# Fitting a nanobody to a DUF1795 protein

The surface this nanobody covers is a stretch of beta strands and neighboring loops on a DUF1795 domain-containing protein from a Chloroflexota bacterium.

Target sequence: MASTAVAATVCEFFGTRFVPFAGWRVEEHSEVGEPISRVSLDGYVGTHHVLVSIIPRELRTSVAPTPSAQAAAYFSSLRAGMTDWTDVSVGQFDAPGRSYPVAFGQRLVKGSLPLFDTEQHDTVLLVFPNDFPAGRYFYVFFWTDIHFVGERPNNLGELRILLDSFEVRSPPVVGAASRGCT

Starting nanobody: QVQLVESGGGLVQPGGSLRLSCAASGFTFRRYVMAWFRQAPGKEREGVSWLNPSGLLSTYVDSVKDRFTISRHNANNTVYLQMNMLKPEDTAIYYCAAKGPGTAEDPGGEKLYWGQGTQVTVSS

Folding the sequences together gives this model.
């Protein structure tokens, strides 16, 4: 009897560690000549296409150094280009052996393709390291799900699974190259 | 720069078949929804078919259901429309369209991008 074991891919970027879902693609993004500033993951949950961007952000010095103030500033910038966001929620994300302050908002874009019944459901989650604000960084997860009208996003469990693997190991080093996936 | 280039149009008799192709460049093809639209003379542009990024989920306007098939080949950045049992009312300019997800880096990625079109004429 033969069996195949599939080793999980482990990714390290921006002083963090996480495990993308099997078969998902991981892409590194940078402006020409600059260090990687964002990593994206994409794949499928059932028939839905899901895209996740993971982005390190420096604390904004123009607002209070709290999760709620930083989240309010971040969503204010998003609302300049994107409408229909919920009010920002602040809370705590608990995973085995670690806990992070978080803030999030969601939106639903109906009828994004003329003559086709699709929707785009976005979740933006800010994750604050335990040394925040002394570390002066936080991480943005921008989770996008495209689906047919009437198919509800049911990828919140998958977002939780990804976040359960997410660990801040060290602060991001300004100008340092990201590591990669193994 | 996003580019969508259609090909495969032409003149065909009723009951015949054509296969349209759309070559895409300037974006990450596998993340984009691909679609075909058409515009008949004197009419507004209408959606024909839609295909999700994986190629597993498609939709068709009722008038082409069971006659047209949309597909994509992500390794070649190409979407196709196989058109069978063609009728005179299928005569139109056919356009390829693409739409990506909005993201934190490009929240405007929700807009549609268009090709220049390819003519399909069904007449005896």
């Amino acid at each position: 009897m033969a069996s195949t074991a599939v080793a999980a891919t482990v990714c390290e970027f921006f002083g963090t560690r996480f495990v993308p879902f099997a078969g998902w693609r991981v892409e590194e993004h940078s402006e020409v000549g600059e260090p990687i500033s964002r990593v994206s993951l994409d794949g499928y949950v059932g028939t839905h296409h899901v895209l996740v961007s993971i982005i390190p952000r420096e604390l904004r010095t123009s607002v209070a150094p709290t999760p709620s103030a930083q989240a309010a500033a971040y969503f204010s910038s998003l609302r300049a280009g994107m409408t229909d966001w919920t009010d920002v929620s602040v809370g705590q994300f608990d995973a085995p052996g670690r806990s992070y302050p978080v803030a999030f908002g969601q939106r639903l874009v109906k009828g994004s393709l003329p003559l086709f019944d699709t929707e785009q459901h976005d979740t933006v989650l800010l994750v604050f390291p335990n040394d925040f604000p002394a570390g002066r960084y936080f991480y943005v997860f921008f989770w996008t799900d495209i689906h047919f009208v009437g198919e509800r996003p049911n990828n919140l469990g998958e977002l939780r699974i990804l976040l359960d693997s997410f660990e801040v190991r060290s602060p991001p080093v300004v100008g340092a190259a990201s590591r990669g996936c193994t | 720069q996003v580019q969508l280039v259609e090909s495969g149009g032409g003149l065909v008799q009723p009951g015949g078949s054509l296969r349209l192709s759309c070559a895409a460049s300037g974006f990450t093809f596998r993340r984009y929804v691909m679609a075909w639209f058409r515009q008949a003379p004197g009419k507004e542009r209408e959606g024909v078919s839609w295909l999700n990024p994986s190629g597993l989920l498609s939709t068709y306007v009722d008038s082409v259901k069971d006659r047209f098939t949309i597909s994509r080949h992500n390794a070649n950045n190409t979407v196709y429309l196989q058109m069978n049992m063609l009728k005179p009312e299928d005569t139109a300019i056919y356009y390829c369209a693409a739409k990506g997800p909005g993201t934190a880096e490009d929240p405007g990625g929700e807009k549609l991008y268009w090709g220049q079109g390819t003519q399909v004429t069904v007449s005896s």

Every structure and binding effect here is computed, not measured. A script makes each variant by mutating the incumbent, the best design so far. Numbering runs sequentially along each chain, not by an antibody scheme, and CDR1 to CDR3 are the nanobody's binding loops.

The first incumbent is the starting design, which has no reliable predicted position on the target.

## Ser58 to Glu, Pro107 to Phe

Do an acid in CDR2 and an aromatic ring in CDR3 help? The variant scores below the incumbent. Neither design docks convincingly, so contacts cannot say why.

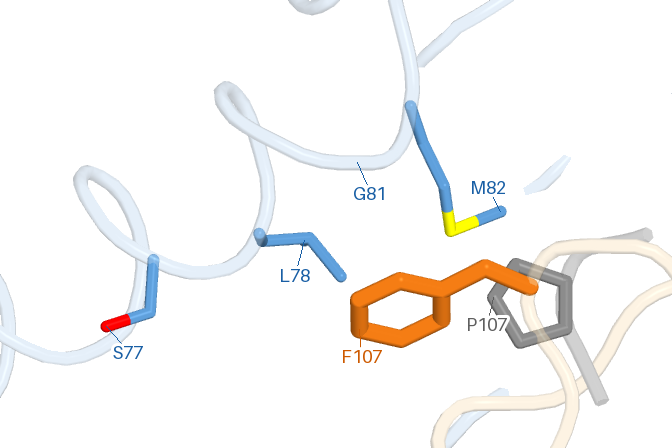
Pro107 to Phe, with the old side chain gray, the new one orange, and target Leu78 and Met82 blue. Dashes in these pictures mark polar contacts in a single prediction; the discussion ignores those that don't recur across predictions.

## Pro53 to Glu, Ser54 to Pro

What if CDR2's proline moves along one place, leaving glutamate behind? The calculation disfavors this, and the binder's position stays uncertain.

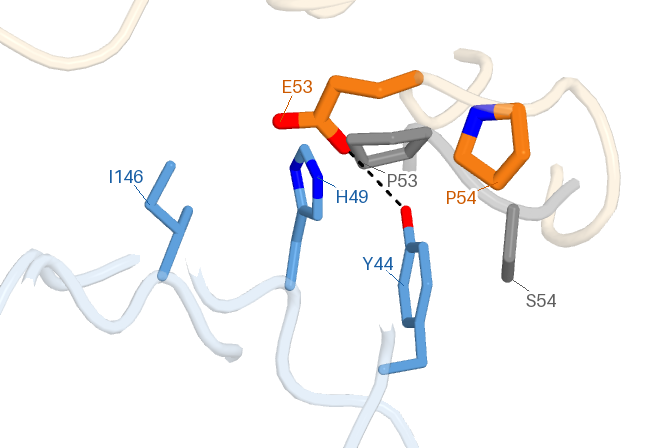
Pro53 to Glu and Ser54 to Pro, with target Tyr44 and His49.

## Lys99 to Asp, Pro101 to Phe

How does CDR3 take a charge reversal and an added ring? The pair is predicted to weaken binding, with no dependable interface to inspect.

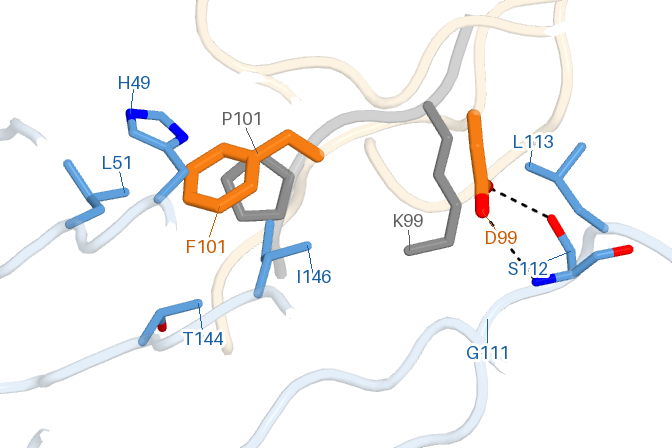
Lys99 to Asp and Pro101 to Phe, with target Leu51, Ser112 and Ile146.

## Ser58 to Gly, Thr59 to Asn

Does replacing two CDR2 hydroxyl side chains matter? The variant scores about level with the incumbent and remains unplaced. The starting design stays.

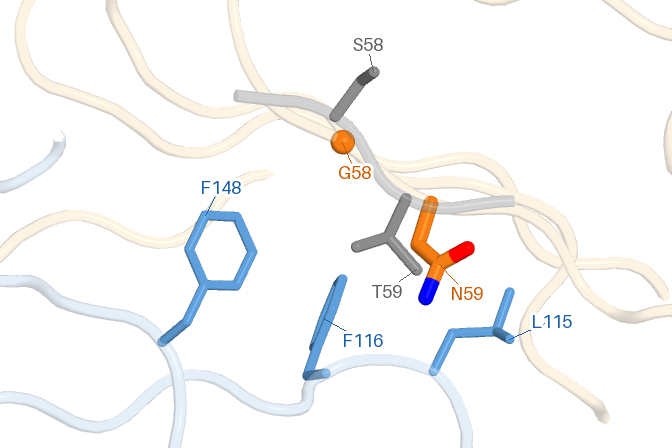
Ser58 to Gly and Thr59 to Asn, with target Phe116 and Phe148.

## Ser54 to Trp, Glu105 to Tyr

What about large aromatics in both CDR2 and CDR3? They are computed to be unfavorable, and no clear binding mode emerges.

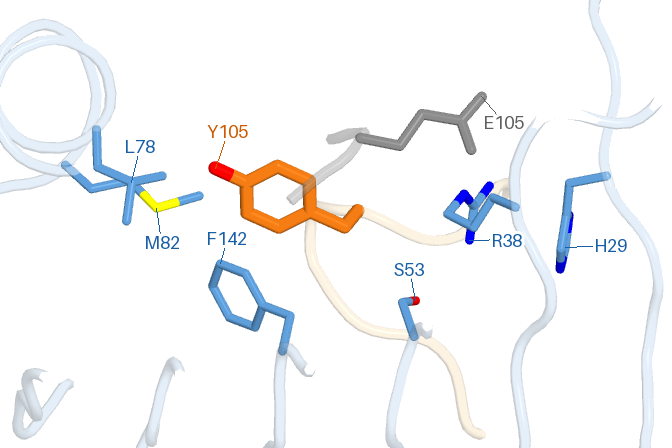
Glu105 to Tyr, with target His29 and Arg38.

## Arg30 to Tyr, Ser58 to Leu

Would greasier side chains suit CDR1 and CDR2? This variant scores below the incumbent, its docking still unresolved.

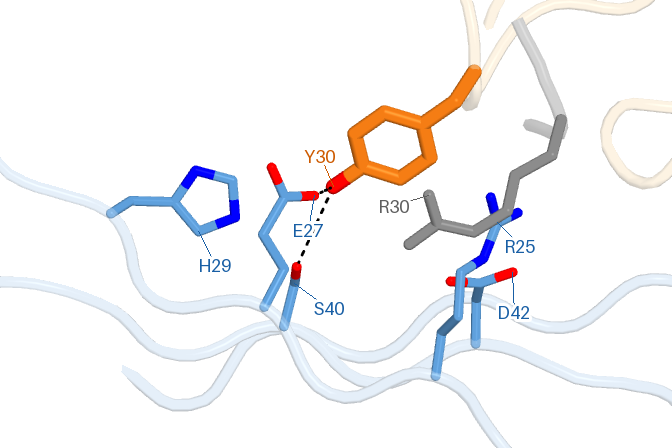
Arg30 to Tyr, with target Arg25, Glu27 and Asp42.

## Val33 to Lys, Lys99 to Arg

What comes of adding a positive charge in CDR1 and reshaping one in CDR3? Predicted binding weakens, without trustworthy contacts to explain it.

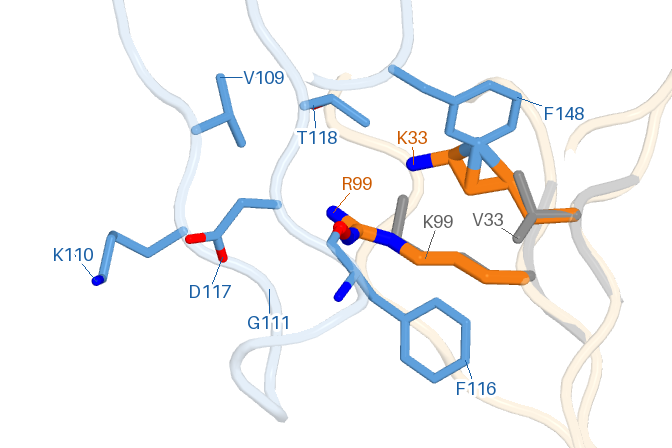
Val33 to Lys and Lys99 to Arg, with target Phe116 and Asp117 and the old binder laid onto the new pose.

## Thr103 to Ile, Pro107 to Met

Is a more hydrophobic CDR3 useful? This version is disfavored by the calculation, and its placement remains in doubt.

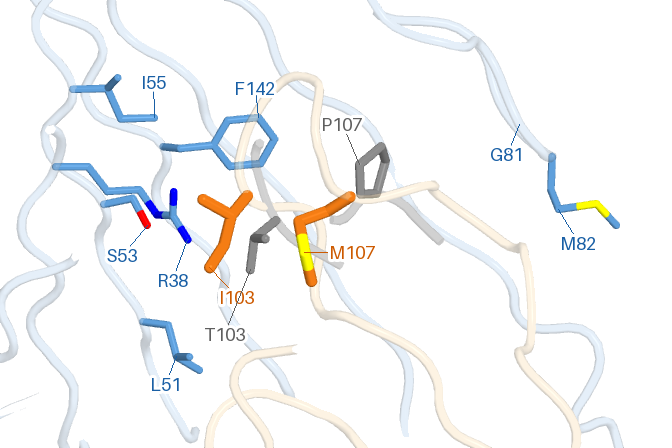
Thr103 to Ile and Pro107 to Met, with target Ile55, Met82 and Phe142.

## Leu57 to Ala, Gly102 to Arg

What if CDR2 loses bulk while CDR3 gains an arginine? The combination is computed to be unfavorable, again without a settled pose.

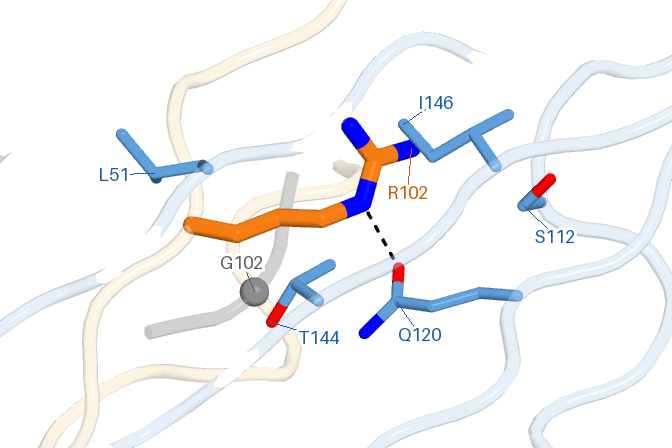
Gly102 to Arg, with target Leu51, Gln120 and Ile146.

## Trp50 to Pro, Lys99 to Tyr

How does a compact proline in CDR2 pair with tyrosine in CDR3? The variant scores far above the starting design and becomes the incumbent.

A defined interface now appears. Binder Pro50 rests against target Phe116 and Phe148. Binder Tyr99 lies along target Gly111, Ser112, Leu113 and Ile146, hydrogen bonding to the Ser112 backbone. Proline may fit where tryptophan is too bulky, while tyrosine offers both a ring for nonpolar neighbors and a polar tip. Neither mutation can be credited alone.

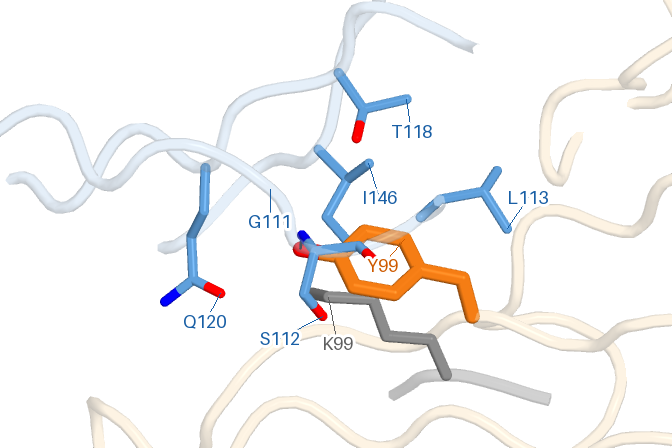
Lys99 to Tyr, with target Ser112, Leu113 and Ile146.

## Pro50 to Trp, Tyr99 to Gln

What happens with tryptophan back in CDR2 and glutamine in CDR3? Binding is predicted to weaken sharply. The defined pose disappears, taking with it proline's contacts to the target phenylalanines and tyrosine's hold on the target loop. Crowding, the lost tyrosine ring or both could be responsible.

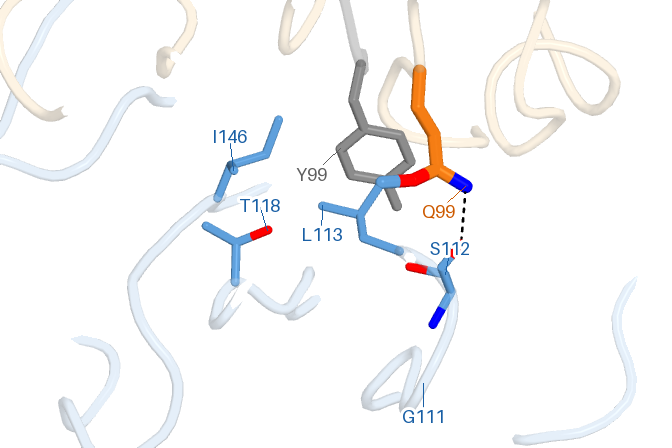
Tyr99 to Gln, with target Ser112, Leu113 and Ile146.

## Arg30 to Lys, Gly100 to Ser

Do conservative swaps in CDR1 and CDR3 make a difference? The calculation strongly disfavors them, and docking becomes uncertain.

In the incumbent, Arg30 forms salt bridges with target Glu27 and Asp42, despite lying against the like-charged target Arg25. Binder Gly100 only grazes target Ile146. Lysine may not span both acids as arginine's broad tip does, or CDR3 may need glycine's backbone freedom.

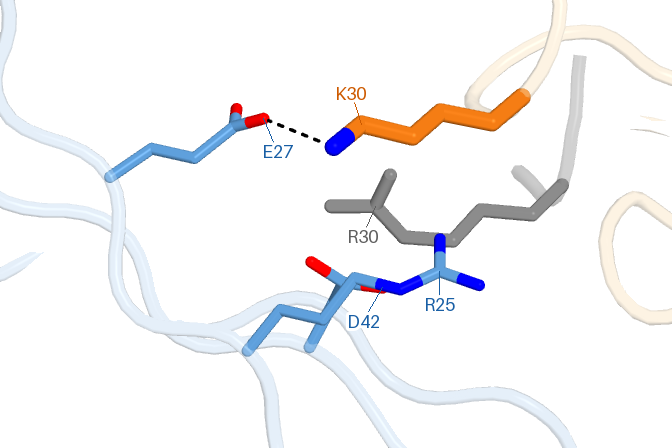
Arg30 to Lys, with target Arg25, Glu27 and Asp42.

## Pro50 to Lys, Asp106 to Asn

What if CDR2 gains a charge and CDR3 loses one? The variant scores below the incumbent.

Binder Lys50 still touches target Phe116 and Phe148 and adds a hydrogen bond to the Phe116 backbone. Binder Asn106 loses aspartate's faint contact with target Arg79. Among other shifts, the binder's framework Phe37 leaves target Leu113 and Pro114. That loss, or the cost of placing a charge in greasy surroundings, may outweigh the new bond.

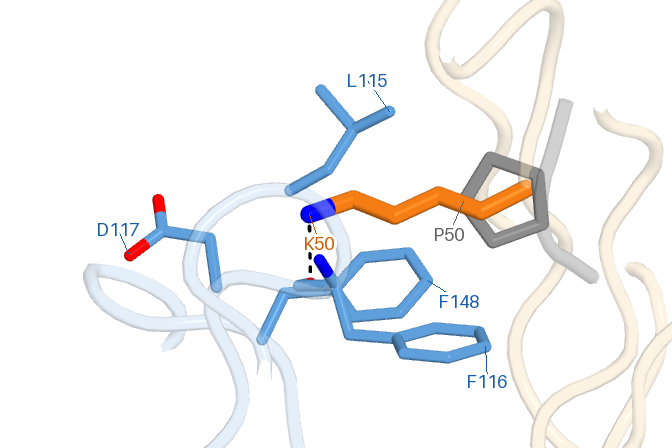
Pro50 to Lys, with target Phe116 and Phe148.

## Leu57 to Phe, Leu112 to Met

How do other hydrophobic residues compare with these CDR2 and CDR3 leucines? They are computed to be unfavorable.

Binder Leu57 touches target Thr47 and Glu151, whereas Phe57 touches target Phe148 and Glu151. Binder Met112 settles against target Leu113, which leucine only brushes. Binder Asn52 gains a hydrogen bond to target Glu151, but binder Trp114 loses target Pro114. These mixed changes do not clearly explain the result.

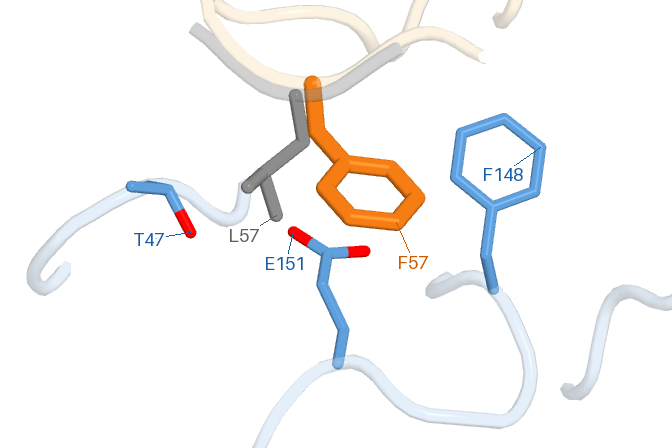
Leu57 to Phe, with target Thr47, Phe148 and Glu151.

## Leu57 to Ser, Glu105 to Lys

What about a small polar residue in CDR2 and a charge reversal in CDR3? Together they are predicted to strengthen binding greatly, making this variant the incumbent.

Binder Ser57 gives up leucine's contact with target Thr47, touches target Phe148 and hydrogen bonds to target Glu151. A hydroxyl plausibly suits that acid better than a hydrocarbon does. At binder position 105, the salt bridge switches from target Arg38 to target Glu31.

Elsewhere, binder Arg30, Arg31 and Pro101 gain contacts with target Tyr44, Asp42 and Leu51, respectively, while binder Gly102 and Ala104 lose theirs with target Gln120 and Phe142. The gain could come from either mutation or both.

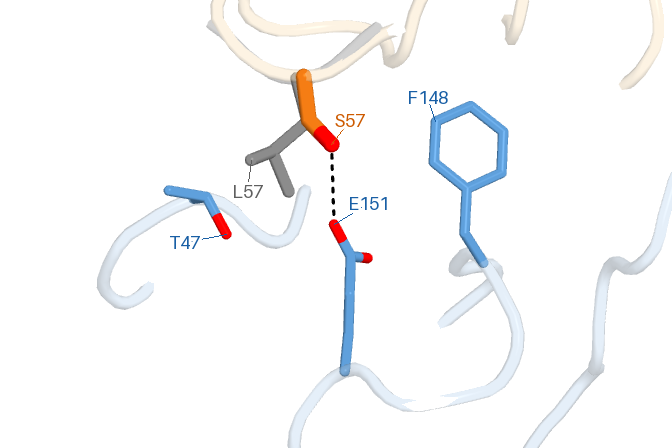
Leu57 to Ser, with target Thr47, Phe148 and Glu151.

## Pro50 to Trp, Tyr99 to Phe

How does tryptophan fare in CDR2 when CDR3 keeps a ring at 99? The variant scores far below the incumbent and no longer docks reliably. Phenylalanine lacks a hydroxyl to offer the target's Ser112 backbone, but tryptophan crowding target Phe116 and Phe148 could equally explain the drop.

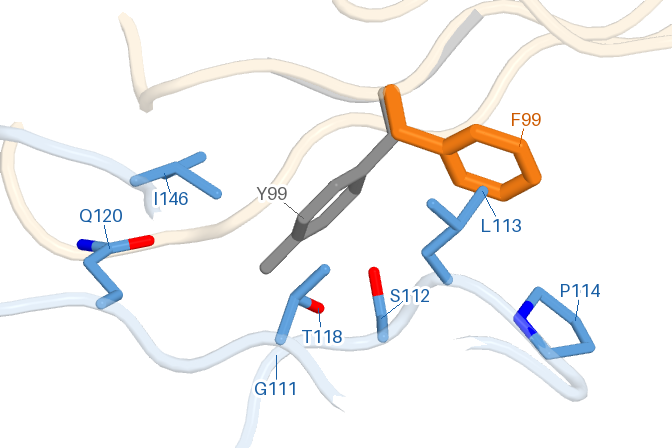
Tyr99 to Phe, with target Ser112, Leu113 and Ile146.

## Lys105 to Glu, Gly108 to Asp

Do two acids suit CDR3? They are predicted to weaken binding.

Binder Glu105 pairs with target Arg38 again, giving up lysine's bridge to target Glu31. Binder Asp108 touches target Met82 and forms a salt bridge with target Arg107, but loses glycine's backbone hydrogen bond to target Gln120. Packing on target His29, Asp42 and Leu51 also goes, although the binder's earlier Gly102 and Ala104 contacts return. An extra salt bridge need not improve an interface.

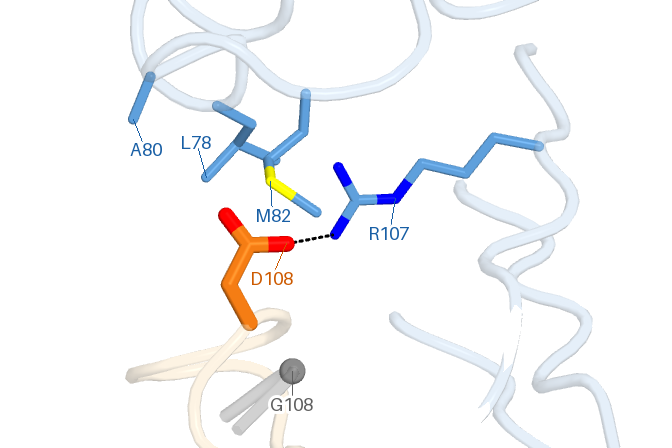
Gly108 to Asp, with target Met82 and Arg107 and the old binder laid onto the new pose.

## Gly108 to Thr, Glu110 to Asp

What do a branched residue and a shorter acid do in CDR3? The calculation heavily disfavors them, so the incumbent stays.

Binder Asp110 keeps a hydrogen bond to target Ser112 and adds one to its backbone. Binder Thr108 meets target Gly81 and Met82 instead of bonding to target Gln120, and packing on target Asp42 and Leu51 is again lost. Both replacements for Gly108 share these losses, suggesting that glycine helps seat the loop, though neither is tested alone.

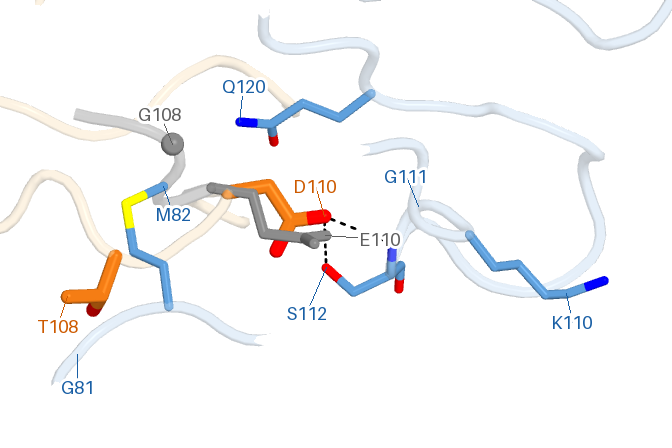
Gly108 to Thr and Glu110 to Asp, with target Met82, Ser112 and Gln120.

## What this target wants from a binder

The best design scores far above the start and carries Trp50 to Pro, Leu57 to Ser, Lys99 to Tyr and Glu105 to Lys.

Its sequence: QVQLVESGGGLVQPGGSLRLSCAASGFTFRRYVMAWFRQAPGKEREGVSPLNPSGLSSTYVDSVKDRFTISRHNANNTVYLQMNMLKPEDTAIYYCAAYGPGTAKDPGGEKLYWGQGTQVTVSS

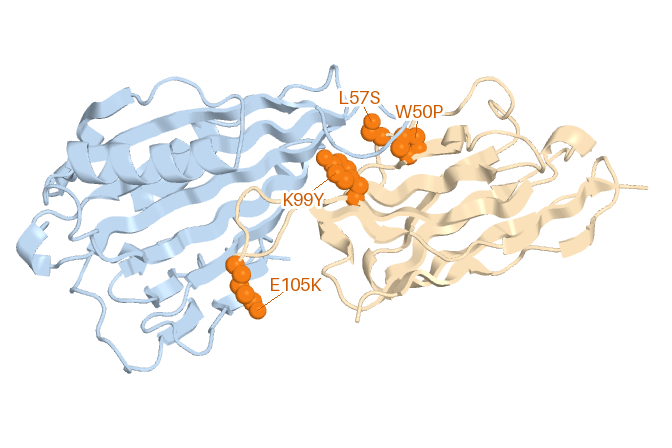
The final complex, with the target pale blue, the binder pale orange and the mutated side chains as orange spheres.

The predictions favor a snug hydrophobic center. A compact binder Pro50 meets target Phe116 and Phe148, while binder Tyr99 supplies a ring and a hydrogen bond to the target loop around Ser112. The binder's framework aromatics, Phe37 and Trp114, cover more of that loop, and its Pro101 and Pro107 lie on nonpolar strand residues.

Around this center, they favor matched polar partners: binder Arg30 and Arg31 at the target's Glu27 and Asp42 patch, a small hydrogen bond donor at binder 57 for target Glu151, and a positive charge at binder 105 for target Glu31.

They disfavor variants that put tryptophan or lysine at binder 50, enlarge 57, or replace the binder's Arg30, Tyr99, Gly100 or Gly108. Because the mutations come in pairs, each single-position preference remains an inference.